Antibody Fv variants against anti-sigma F factor antagonist

The target is the anti-sigma F factor antagonist from Bacillota: MLLETEKVDNSLIVKIKGELDLLTAETFRNLVERAITAEKAQHLILDLEHVDFIDSSGLGVILGRYRRIREQGGNMAIVGVKPHVKRVLELAGILGIVKVYHQTEQALQEVN

The starting Fv, numbered sequentially along each chain (H: heavy, L: light, no prefix for target residues): VH: QVQLQQSDAELVKPGASVKISCKASGYDFIYFYMHWVKQKPEQGLEWIGYILPYRDETKYNEKFKGKATLTADKSSSTAYMQLNSLTSEDSAVYFCKMELTQYWGQGTTLTVSS VL: DIVMTQSQKFMSTSLGNRVSVTCKASQNVDELLAWFQQKPGQSPKTLIYSADVRFSGVPDRFTGSGSGTDFTLTINNVQSEDLAEYFCQQGYNGLYTFGGGTKLEIK

Predicted complex (target, then binder):
Amino acid sequence: MLLETEKVDNSLIVKIKGELDLLTAETFRNLVERAITAEKAQHLILDLEHVDFIDSSGLGVILGRYRRIREQGGNMAIVGVKPHVKRVLELAGILGIVKVYHQTEQALQEVN
Amino acid sequence: QVQLQQSDAELVKPGASVKISCKASGYDFIYFYMHWVKQKPEQGLEWIGYILPYRDETKYNEKFKGKATLTADKSSSTAYMQLNSLTSEDSAVYFCKMELTQYWGQGTTLTVSS
Amino acid sequence: DIVMTQSQKFMSTSLGNRVSVTCKASQNVDELLAWFQQKPGQSPKTLIYSADVRFSGVPDRFTGSGSGTDFTLTINNVQSEDLAEYFCQQGYNGLYTFGGGTKLEIK
């Protein structure tokens, strides 16, 4: 799993490459938390364009980041999901909690 | 809509084998773990194992290694569980369960009787 | 193996009341806990995953809480259709175990 970050204004954009599952969930949680803290970001955008698979452990960590951001008064969005990943998010009930957009620019506008 | 349809109830003799099917519809079959669960009347639930067709991954509860074999047919979106060397202790209802959803199969009752 | 204990095998309540079903893990399972409902003669239905996330279509009166070793399913404003057995399940490290179940009865 590879993770890249970019800060735009008060938003941290996190790009993930690989799989978000039982094996990678804890590493993802730790890296994102460090990046939020180091950049003092208020908002979080997860770019899942290069994520091929998510399981319940991965969803749990995504939701954990959502709760963490909401506790500090920020907003969170997801961008770039592949169709089968979007179906997973839909069936797991995530789409009613975290908003999903096609493009990063739209997500940046919506979290502010 | 998601649906999991299991094969019909089985009545078999000790020592036989049985293969239970779980046909999935309404979603992209390969991207979800399919679990198998054993339930005996008035007893708890036991996890048997899962199969993830996306990467041909199986994992078993140690208690069921050698007893159960999990396979999947991607083209028919069907998961299978074979149970070997059946004894009366294998008499139970067996469920398939789709990870990350509410959906369970309707259950397959297996009766092992001499 | 991680043992999941539901110390209450039976609970009785009245319509409209609030009930809490507890589940304790023998070791830390983080938030990797699901709750499911099984009505008499039916297959189970998963209500909650990741300790506190309801699936779409699960009534708001069902809430999950806890992390680590102690977990609770709370049913507010109990309805007649909530008569069922409730089970917890952990999935820590890709190994799964169930609680013994709690049967909810309505007086």
């Amino acid at each position: 799993m590879l993770l890249e970050t970019e800060k735009v204004d008060n938003s941290l954009i996190v790009k993930i490459k690989g799989e978000l599952d039982l094996l990678t969930a804890e590493t993802f949680r730790n890296l994102v938390e460090r990046a939020i803290t180091a950049e003092k970001a208020q908002h979080l955008i997860l770019d899942l364009e290069h994520v091929d698979f998510i399981d319940s452990s991965g969803l749990g960590v995504i939701l954990g980041r959502y709760r963490r951001i909401r506790e500090q008064g920020g907003n969170m969005a997801i961008v770039g999901v592949k169709p089968h990943v979007k179906r997973v998010l839909e069936l797991a009930g995530i789409l009613g909690i975290v908003k999903v957009y096609h493009q990063t620019e739209q997500a940046l506008q919506e979290v502010n | 809509q998601v649906q999991l349809q299991q094969s019909d109830a089985e009545l078999v003799k000790p020592g036989a084998s049985v293969k239970i099917s779980c046909k999935a519809s309404g979603y992209d079959f390969i991207y979800f773990y399919m679990h198998w669960v054993k339930q005996k009347p008035e007893q708890g639930l036991e996890w048997i194992g899962y199969i993830l067709p996306y990467r041909d991954e199986t994992k078993y509860n140690e208690k069921f290694k050698g007893k159960a074999t999990l396979t999947a047919d991607k083209s028919s979106s069907t998961a299978y569980m074979q149970l070997n060397s059946l004894t009366s202790e294998d008499s139970a209802v067996y469920f398939c369960k789709m990870e990350l959803t509410q959906y369970w199969g309707q259950g397959t009752t297996l009766t092992v009787s001499s | 193996d991680i043992v999941m204990t539901q110390s209450q095998k039976f609970m009785s309540t009245s319509l409209g009341n609030r009930v809490s079903v507890t589940c304790k893990a023998s070791q830390n399972v983080d938030e990797l806990l699901a709750w499911f409902q099984q009505k008499p003669g039916q297959s189970p239905k998963t209500l909650i995953y990741s300790a506190d996330v309801r699936f779409s279509g699960v009534p708001d009166r069902f809430t999950g809480s806890g992390s680590g070793t102690d977990f609770t399913l709370t049913i507010n404003n109990v309805q007649s259709e909530d008569l069922a057995e409730y089970f917890c399940q952990q999935g820590y490290n890709g190994l799964y175990t169930f609680g013994g179940g709690t049967k909810l009865e309505i007086k």

All structures and outcomes here are computational, so every change in binding is predicted, not measured.

Variant 1. The edits are H:Y33V, H:R55N and H:E99H. In the starting design, H:Tyr33 packs against Phe53, H:Arg55 forms salt bridges with Glu19 and Asp21, and H:Glu99 hydrogen-bonds to Ser56. The calculation strongly disfavors the variant and finds no reliable binding mode. Asparagine cannot supply arginine's charge, which may matter, but the edits cannot be judged separately. The starting design remains the incumbent.

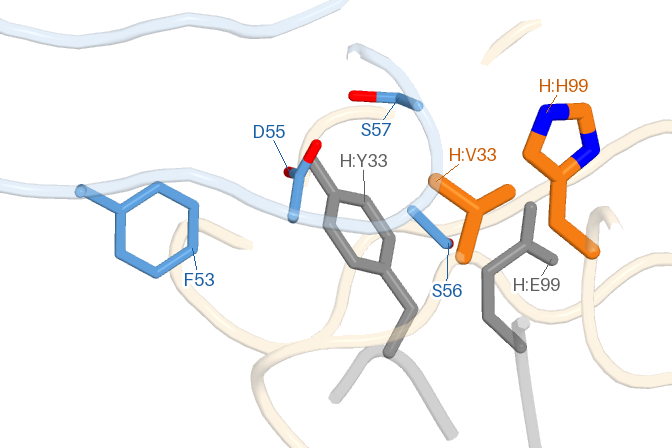
H:Y33V and H:E99H near Phe53, Asp55, Ser56 and Ser57, with old side chains gray, new ones orange and target residues blue. These views use one predicted model apiece and draw its polar contacts as dashes; a bond that most other predictions lack is treated as absent in the text.

Variant 2. H:Y33P removes the ring that lies against Phe53, while L:V53F enlarges a CDR-L2 residue touching Leu63. The pair is favored by the calculation and becomes the incumbent. H:Pro33 makes no lasting target contact, but L:Phe53 keeps Leu63 and also reaches Gly93 and Ile97. Broader coverage of this nonpolar patch is the likely gain, although neither edit is tried alone. Tyrosine is evidently dispensable at H:33 in this setting.

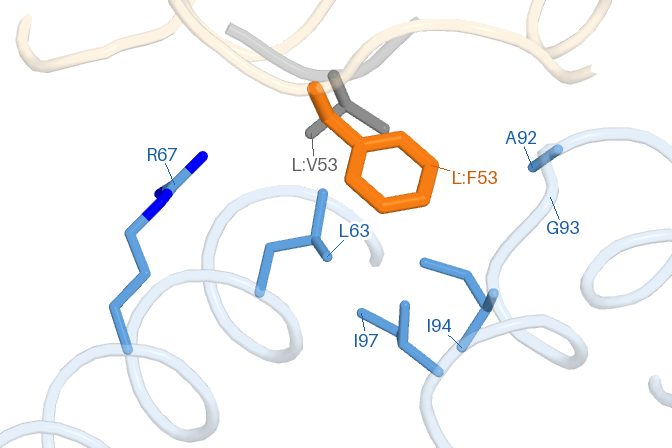
L:V53F with Leu63, Arg67, Ala92, Gly93, Ile94 and Ile97.

Variant 3. H:Y31R, H:Y54N and L:S50G enter together. H:Tyr31 rests on His84, H:Tyr54 hydrogen-bonds to Glu19 and packs against Phe53, and L:Ser50 hydrogen-bonds to Arg67. The combination is heavily disfavored, and the incumbent stays. Its placement on the target is too uncertain to read new contacts. Giving up aromatic packing and polar groups across so much of the interface probably costs too much at once.

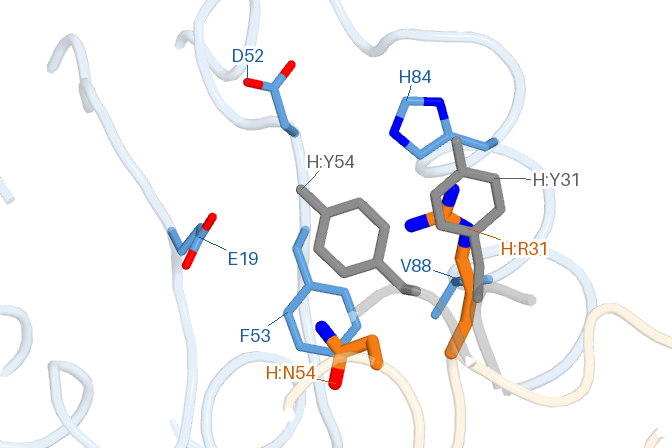
H:Y31R and H:Y54N with Glu19, Asp52, Phe53, His84 and Val88.

Variant 4. H:E99H is paired with L:D52G. H:Glu99, in CDR-H3, hydrogen-bonds to both the side chain and backbone of Ser56, while L:Asp52 makes a salt bridge with Arg67. The calculation disfavors this by a wide margin, leaving the incumbent in place. No dependable pose emerges. Each edit removes a carboxylate with a good partner: histidine is unlikely to reproduce the glutamate's hydrogen bonds, and glycine offers arginine no charge.

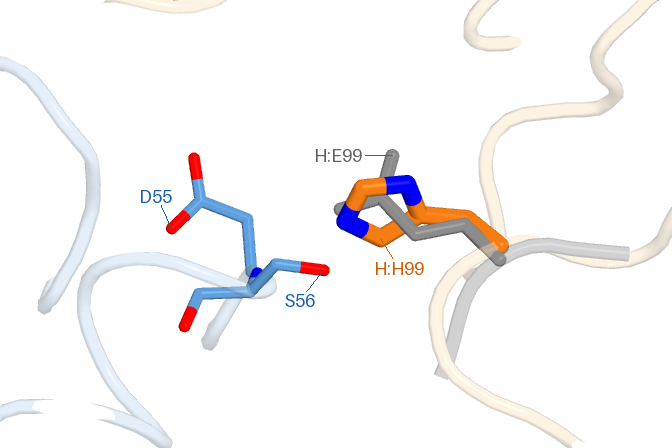
H:E99H, laid onto the incumbent's pose, beside Asp55 and Ser56.

Variant 5. The sole edit is H:L100S, at a CDR-H3 leucine that packs against Asp55, Ser56 and Leu59. Serine is favored by the calculation, and this variant takes over as incumbent. H:Ser100 only grazes Ser56, Leu59, Leu91 and Ala92, so added contact does not explain the gain. Leucine may crowd the start of the target helix or shield the charge of Asp55 from water, and a small polar residue would relieve either problem.

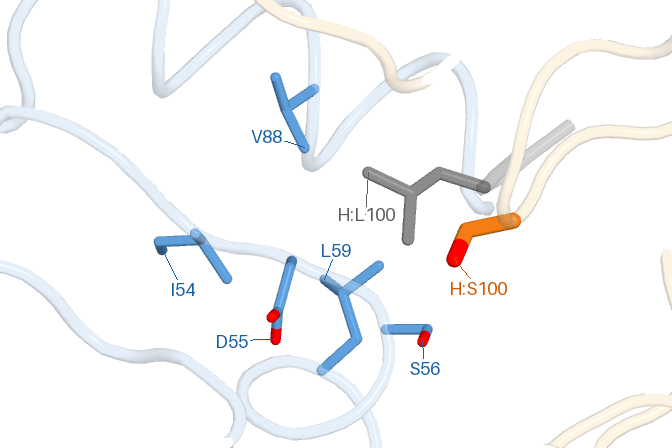
H:L100S with Ile54, Asp55, Ser56, Leu59 and Val88.

Variant 6. H:S100L reverses that edit at the lightly contacting serine, and L:F55Y adds a hydroxyl to the ring lying on Ala92. The result is disfavored, so the incumbent holds. H:Leu100 packs against Asp55, Ser56, Leu59 and Val88, L:Tyr55 stays on Ala92, and L:Tyr49 picks up Leu59. Given variant 5, leucine is the likelier liability, despite its fuller packing.

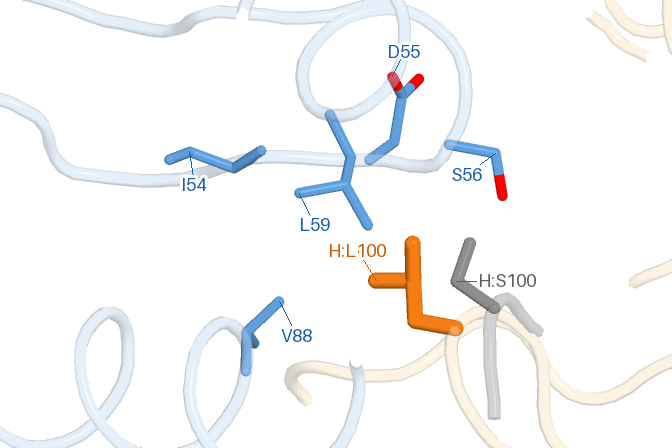
H:S100L with Ile54, Asp55, Ser56, Leu59 and Val88.

Variant 7. This variant carries L:Y49N, L:F53S and L:F55Y. The framework residue L:Tyr49 packs against Leu63 and Ala92 and hydrogen-bonds to the Ala92 backbone; L:Phe53 covers Leu63, Gly93 and Ile97; L:Phe55 touches Ala92. The set is strongly disfavored by the calculation and is dropped. L:Asn49 has no persistent contact, L:Ser53 merely brushes Leu63 and Ile97, and L:Tyr55 retains Ala92. Small polar side chains probably leave too much of this hydrophobic surface uncovered.

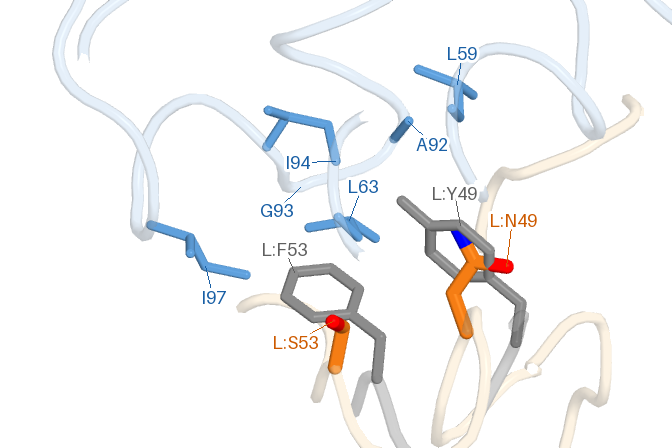
L:F53S and L:Y49N with Leu59, Leu63, Ala92, Gly93, Ile94 and Ile97.

Variant 8. The edits are H:F32L, H:Y50W and H:Y103K. H:Phe32 sits on Val88 and Leu91, H:Tyr50 has no regular target contact, and H:Tyr103 skims Leu91. The calculation weighs heavily against the variant, and the incumbent is kept. The new side chains have much the same contacts as the old, but the hydrogen bonds from the H:Gly26 backbone to Arg87 and from H:Tyr54 to Glu19 disappear. This suggests a shift in how the heavy-chain loops sit, with no single edit identifiable as the cause.

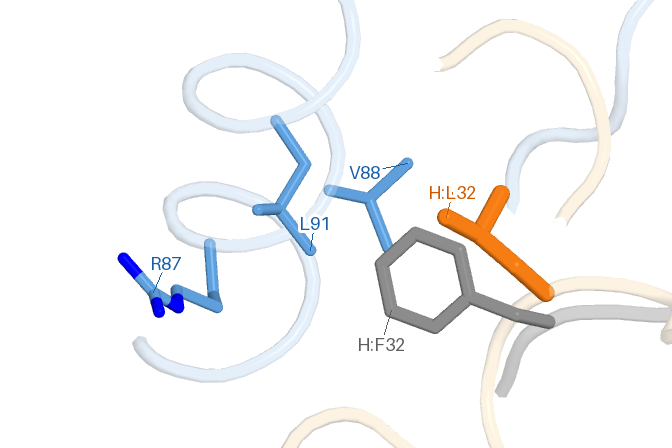
H:F32L with Arg87, Val88 and Leu91.

Variant 9. H:F32L now comes with H:Y50D and L:D30G. H:Phe32 contacts Val88 and Leu91, H:Tyr50 makes no stable target contact, and L:Asp30 lies just within reach of Arg29. The variant is sharply disfavored and not carried forward. H:Leu32 keeps only Val88, while H:Tyr27 comes to pack on Leu91. Neither H:Asp50 nor L:Gly30 engages the target, and the salt bridge from L:Glu31 to Arg29 is lost. Variants 8 and 9 both alter H:32 and H:50, so either aromatic residue may help support the binding surface.

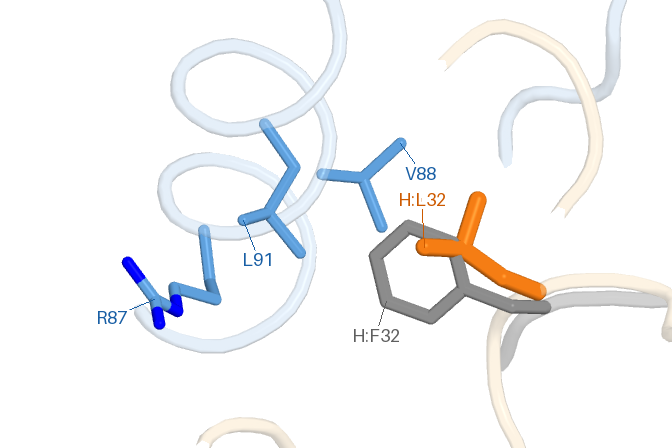
H:F32L beside Arg87, Val88 and Leu91.

Variant 10. L:V29I, L:F55Y and L:N93G are combined. L:Val29 has no consistent target contact, L:Phe55 rests on Ala92, and L:Asn93 faintly touches Leu22. The calculation is essentially indifferent, and the incumbent stands. The contacts at the edited positions are unchanged, although H:Ser100 gains a hydrogen bond to the Ser56 backbone. These edits appear tolerated as a group, and the extra bond brings no evident net gain.

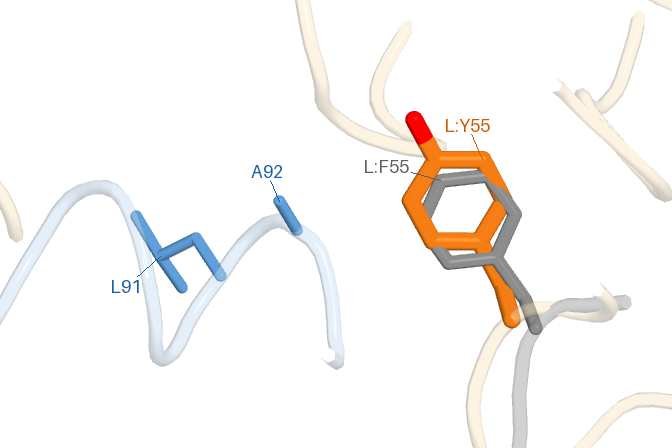
L:F55Y with Leu91 and Ala92.

Variant 11. L:L32F is made alone, at a CDR-L1 leucine in slight contact with Ser56 and Ser57. It is neither favored nor disfavored to any clear degree, so the incumbent is retained. L:Phe32 packs against Ser57 and Gly60. There is apparently room for a ring here, but such small target residues may offer it little hydrophobic surface to bury.

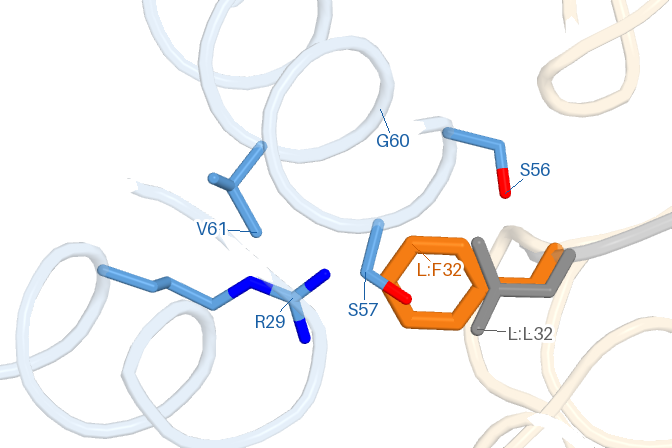
L:L32F with Arg29, Ser56, Ser57, Gly60 and Val61.

Variant 12. L:D52A replaces the aspartate paired with Arg67, and L:G94N adds a side chain where CDR-L3 grazes Leu22. The calculation disfavors the pair, and the incumbent continues. L:Asn94 packs against Leu22 and hydrogen-bonds to Ser57, but L:Ala52 holds no target contact. L:Glu31 also loses its salt bridge to Arg29, and L:Phe53 loses Gly93. The lost charge pairing plausibly outweighs what asparagine adds.

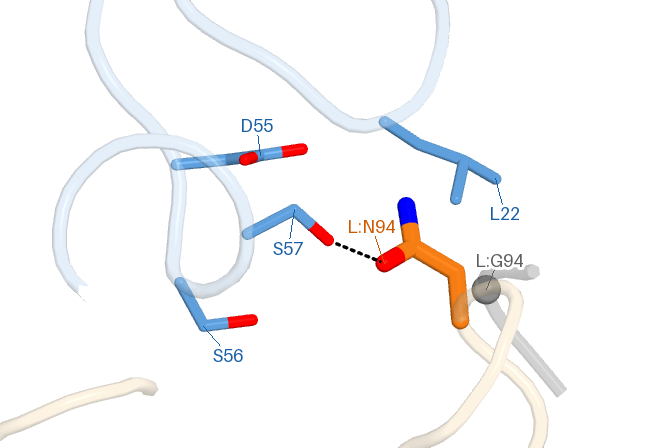
L:G94N with Leu22, Asp55, Ser56 and Ser57.

Variant 13. H:E99S and H:T101N both fall in CDR-H3. H:Glu99 hydrogen-bonds to Ser56 while lying close to the like-charged Asp55, and H:Thr101 packs against Leu91. This variant is strongly disfavored and set aside. Its binding mode cannot be modelled with confidence. Serine is probably too short to reach Ser56, and asparagine lacks threonine's methyl group for Leu91. Any relief of repulsion from Asp55 does not compensate.

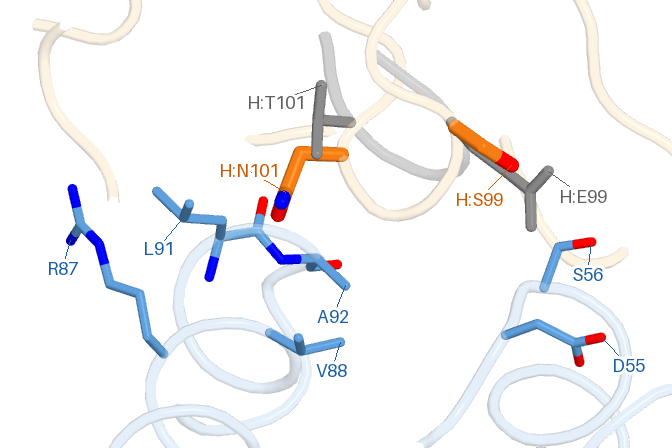
H:E99S and H:T101N with Asp55, Ser56, Arg87, Val88, Leu91 and Ala92.

Variant 14. The edits are H:R55F, H:S100Q and L:Y96N. H:Arg55 pairs with Glu19 and Asp21 and lies against Phe53; H:Ser100 lightly touches Ser56, Leu59, Leu91 and Ala92; L:Tyr96 brushes Ser56. The calculation strongly disfavors the set, so nothing is adopted. No trustworthy pose is obtained. As in variant 1, the acidic loop loses its positive partner, and glutamine may also crowd H:100, but neither effect is isolated.

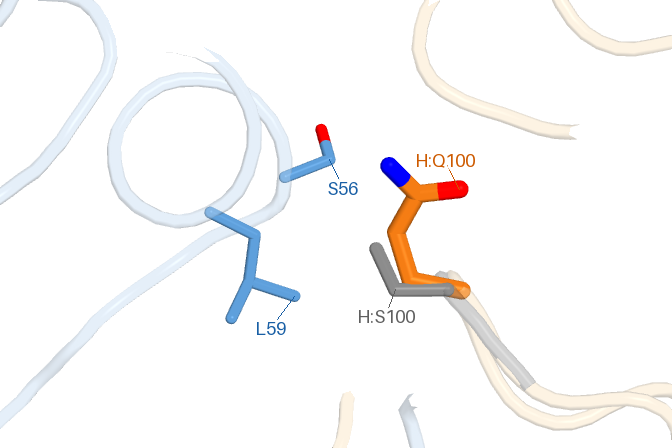
H:S100Q with Ser56 and Leu59.

Variant 15. L:L32F, L:F55Y and L:Y96W are made together. L:Leu32 grazes Ser56 and Ser57, L:Phe55 lies on Ala92, and L:Tyr96 is in marginal contact with Ser56. The combination is favored by the calculation and becomes the incumbent. L:Phe32 only skims Ser57, L:Tyr55 keeps Ala92, and L:Trp96 makes no sustained target contact. H:Ser100 gains a hydrogen bond to the Ser56 backbone, while the salt bridge from L:Glu31 to Arg29 goes. The contacts do not explain the improvement well, since variant 10 gains the same bond without benefit. Tryptophan might brace CDR-H3 from within the Fv, but it is never tried alone.

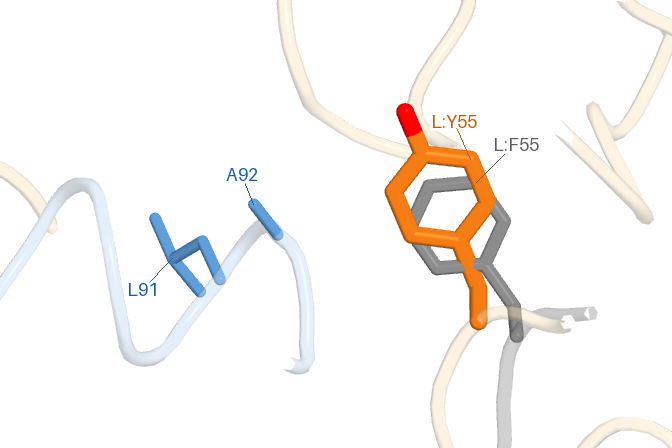
L:F55Y beside Leu91 and Ala92.

Variant 16. H:E99D shortens the glutamate that hydrogen-bonds to the side chain and backbone of Ser56, and H:S100L replaces the serine bonded to that same backbone. The pair is disfavored, and the incumbent is unchanged. H:Asp99 scarcely reaches Ser56, H:Leu100 packs against Asp55, Ser56 and Leu59, and L:Phe32 settles onto Ser57. Trading hydrogen bonds for packing seems a poor exchange here. Because leucine is already disfavored in an earlier background, aspartate's share of the cost is unknown.

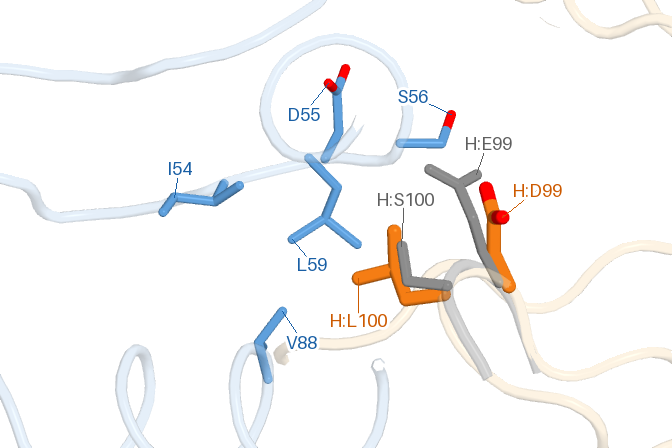
H:S100L and H:E99D with Ile54, Asp55, Ser56, Leu59 and Val88.

The best design overall is variant 15, which carries H:Y33P, H:L100S, L:L32F, L:V53F, L:F55Y and L:Y96W. It is strongly favored over the starting design by the calculation, and its interface is confidently modelled.

Final sequence: VH: QVQLQQSDAELVKPGASVKISCKASGYDFIYFPMHWVKQKPEQGLEWIGYILPYRDETKYNEKFKGKATLTADKSSSTAYMQLNSLTSEDSAVYFCKMESTQYWGQGTTLTVSS VL: DIVMTQSQKFMSTSLGNRVSVTCKASQNVDEFLAWFQQKPGQSPKTLIYSADFRYSGVPDRFTGSGSGTDFTLTINNVQSEDLAEYFCQQGYNGLWTFGGGTKLEIK

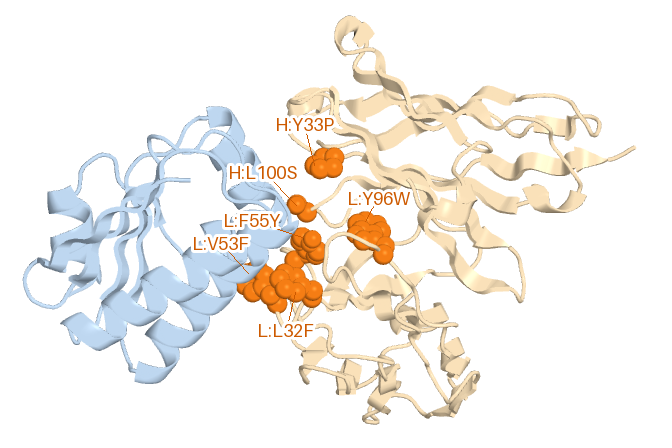
The whole final complex, with the target pale blue, the binder pale orange and side chains that differ from the start as orange spheres.

For this target, the predictions favor aromatic cover over the hydrophobic helical surface. L:Tyr49, L:Phe53 and a phenylalanine or tyrosine at L:55 together cover Leu63, Ala92, Gly93 and Ile97. H:Phe32 lies on Val88 and Leu91, with H:Val2 and H:Thr101 also on Leu91 and H:Tyr31 on His84. H:Leu52 and H:Tyr54 pack against Phe53.

Around that surface, the favored designs keep complementary polar groups: positive H:Arg55 for Glu19 and Asp21, H:Tyr54 for Glu19, negative L:Asp52 and neutral L:Ser50 for Arg67, and the H:Gly26 backbone for Arg87. At Ser56, they use a full-length glutamate at H:99 beside a small polar residue at H:100. Serine over leucine at H:100 is the only improvement isolated to one edit, and the other preferences are inferred from combined edits and modelled contacts.

The predictions argue against bulk at H:100, small polar replacements for the interface aromatics, removal of the charged partners of Glu19, Asp21 and Arg67, and replacement of H:Glu99. Changing H:Phe32 and H:Tyr50 together also appears risky. Extra contact alone does not reliably improve predicted binding.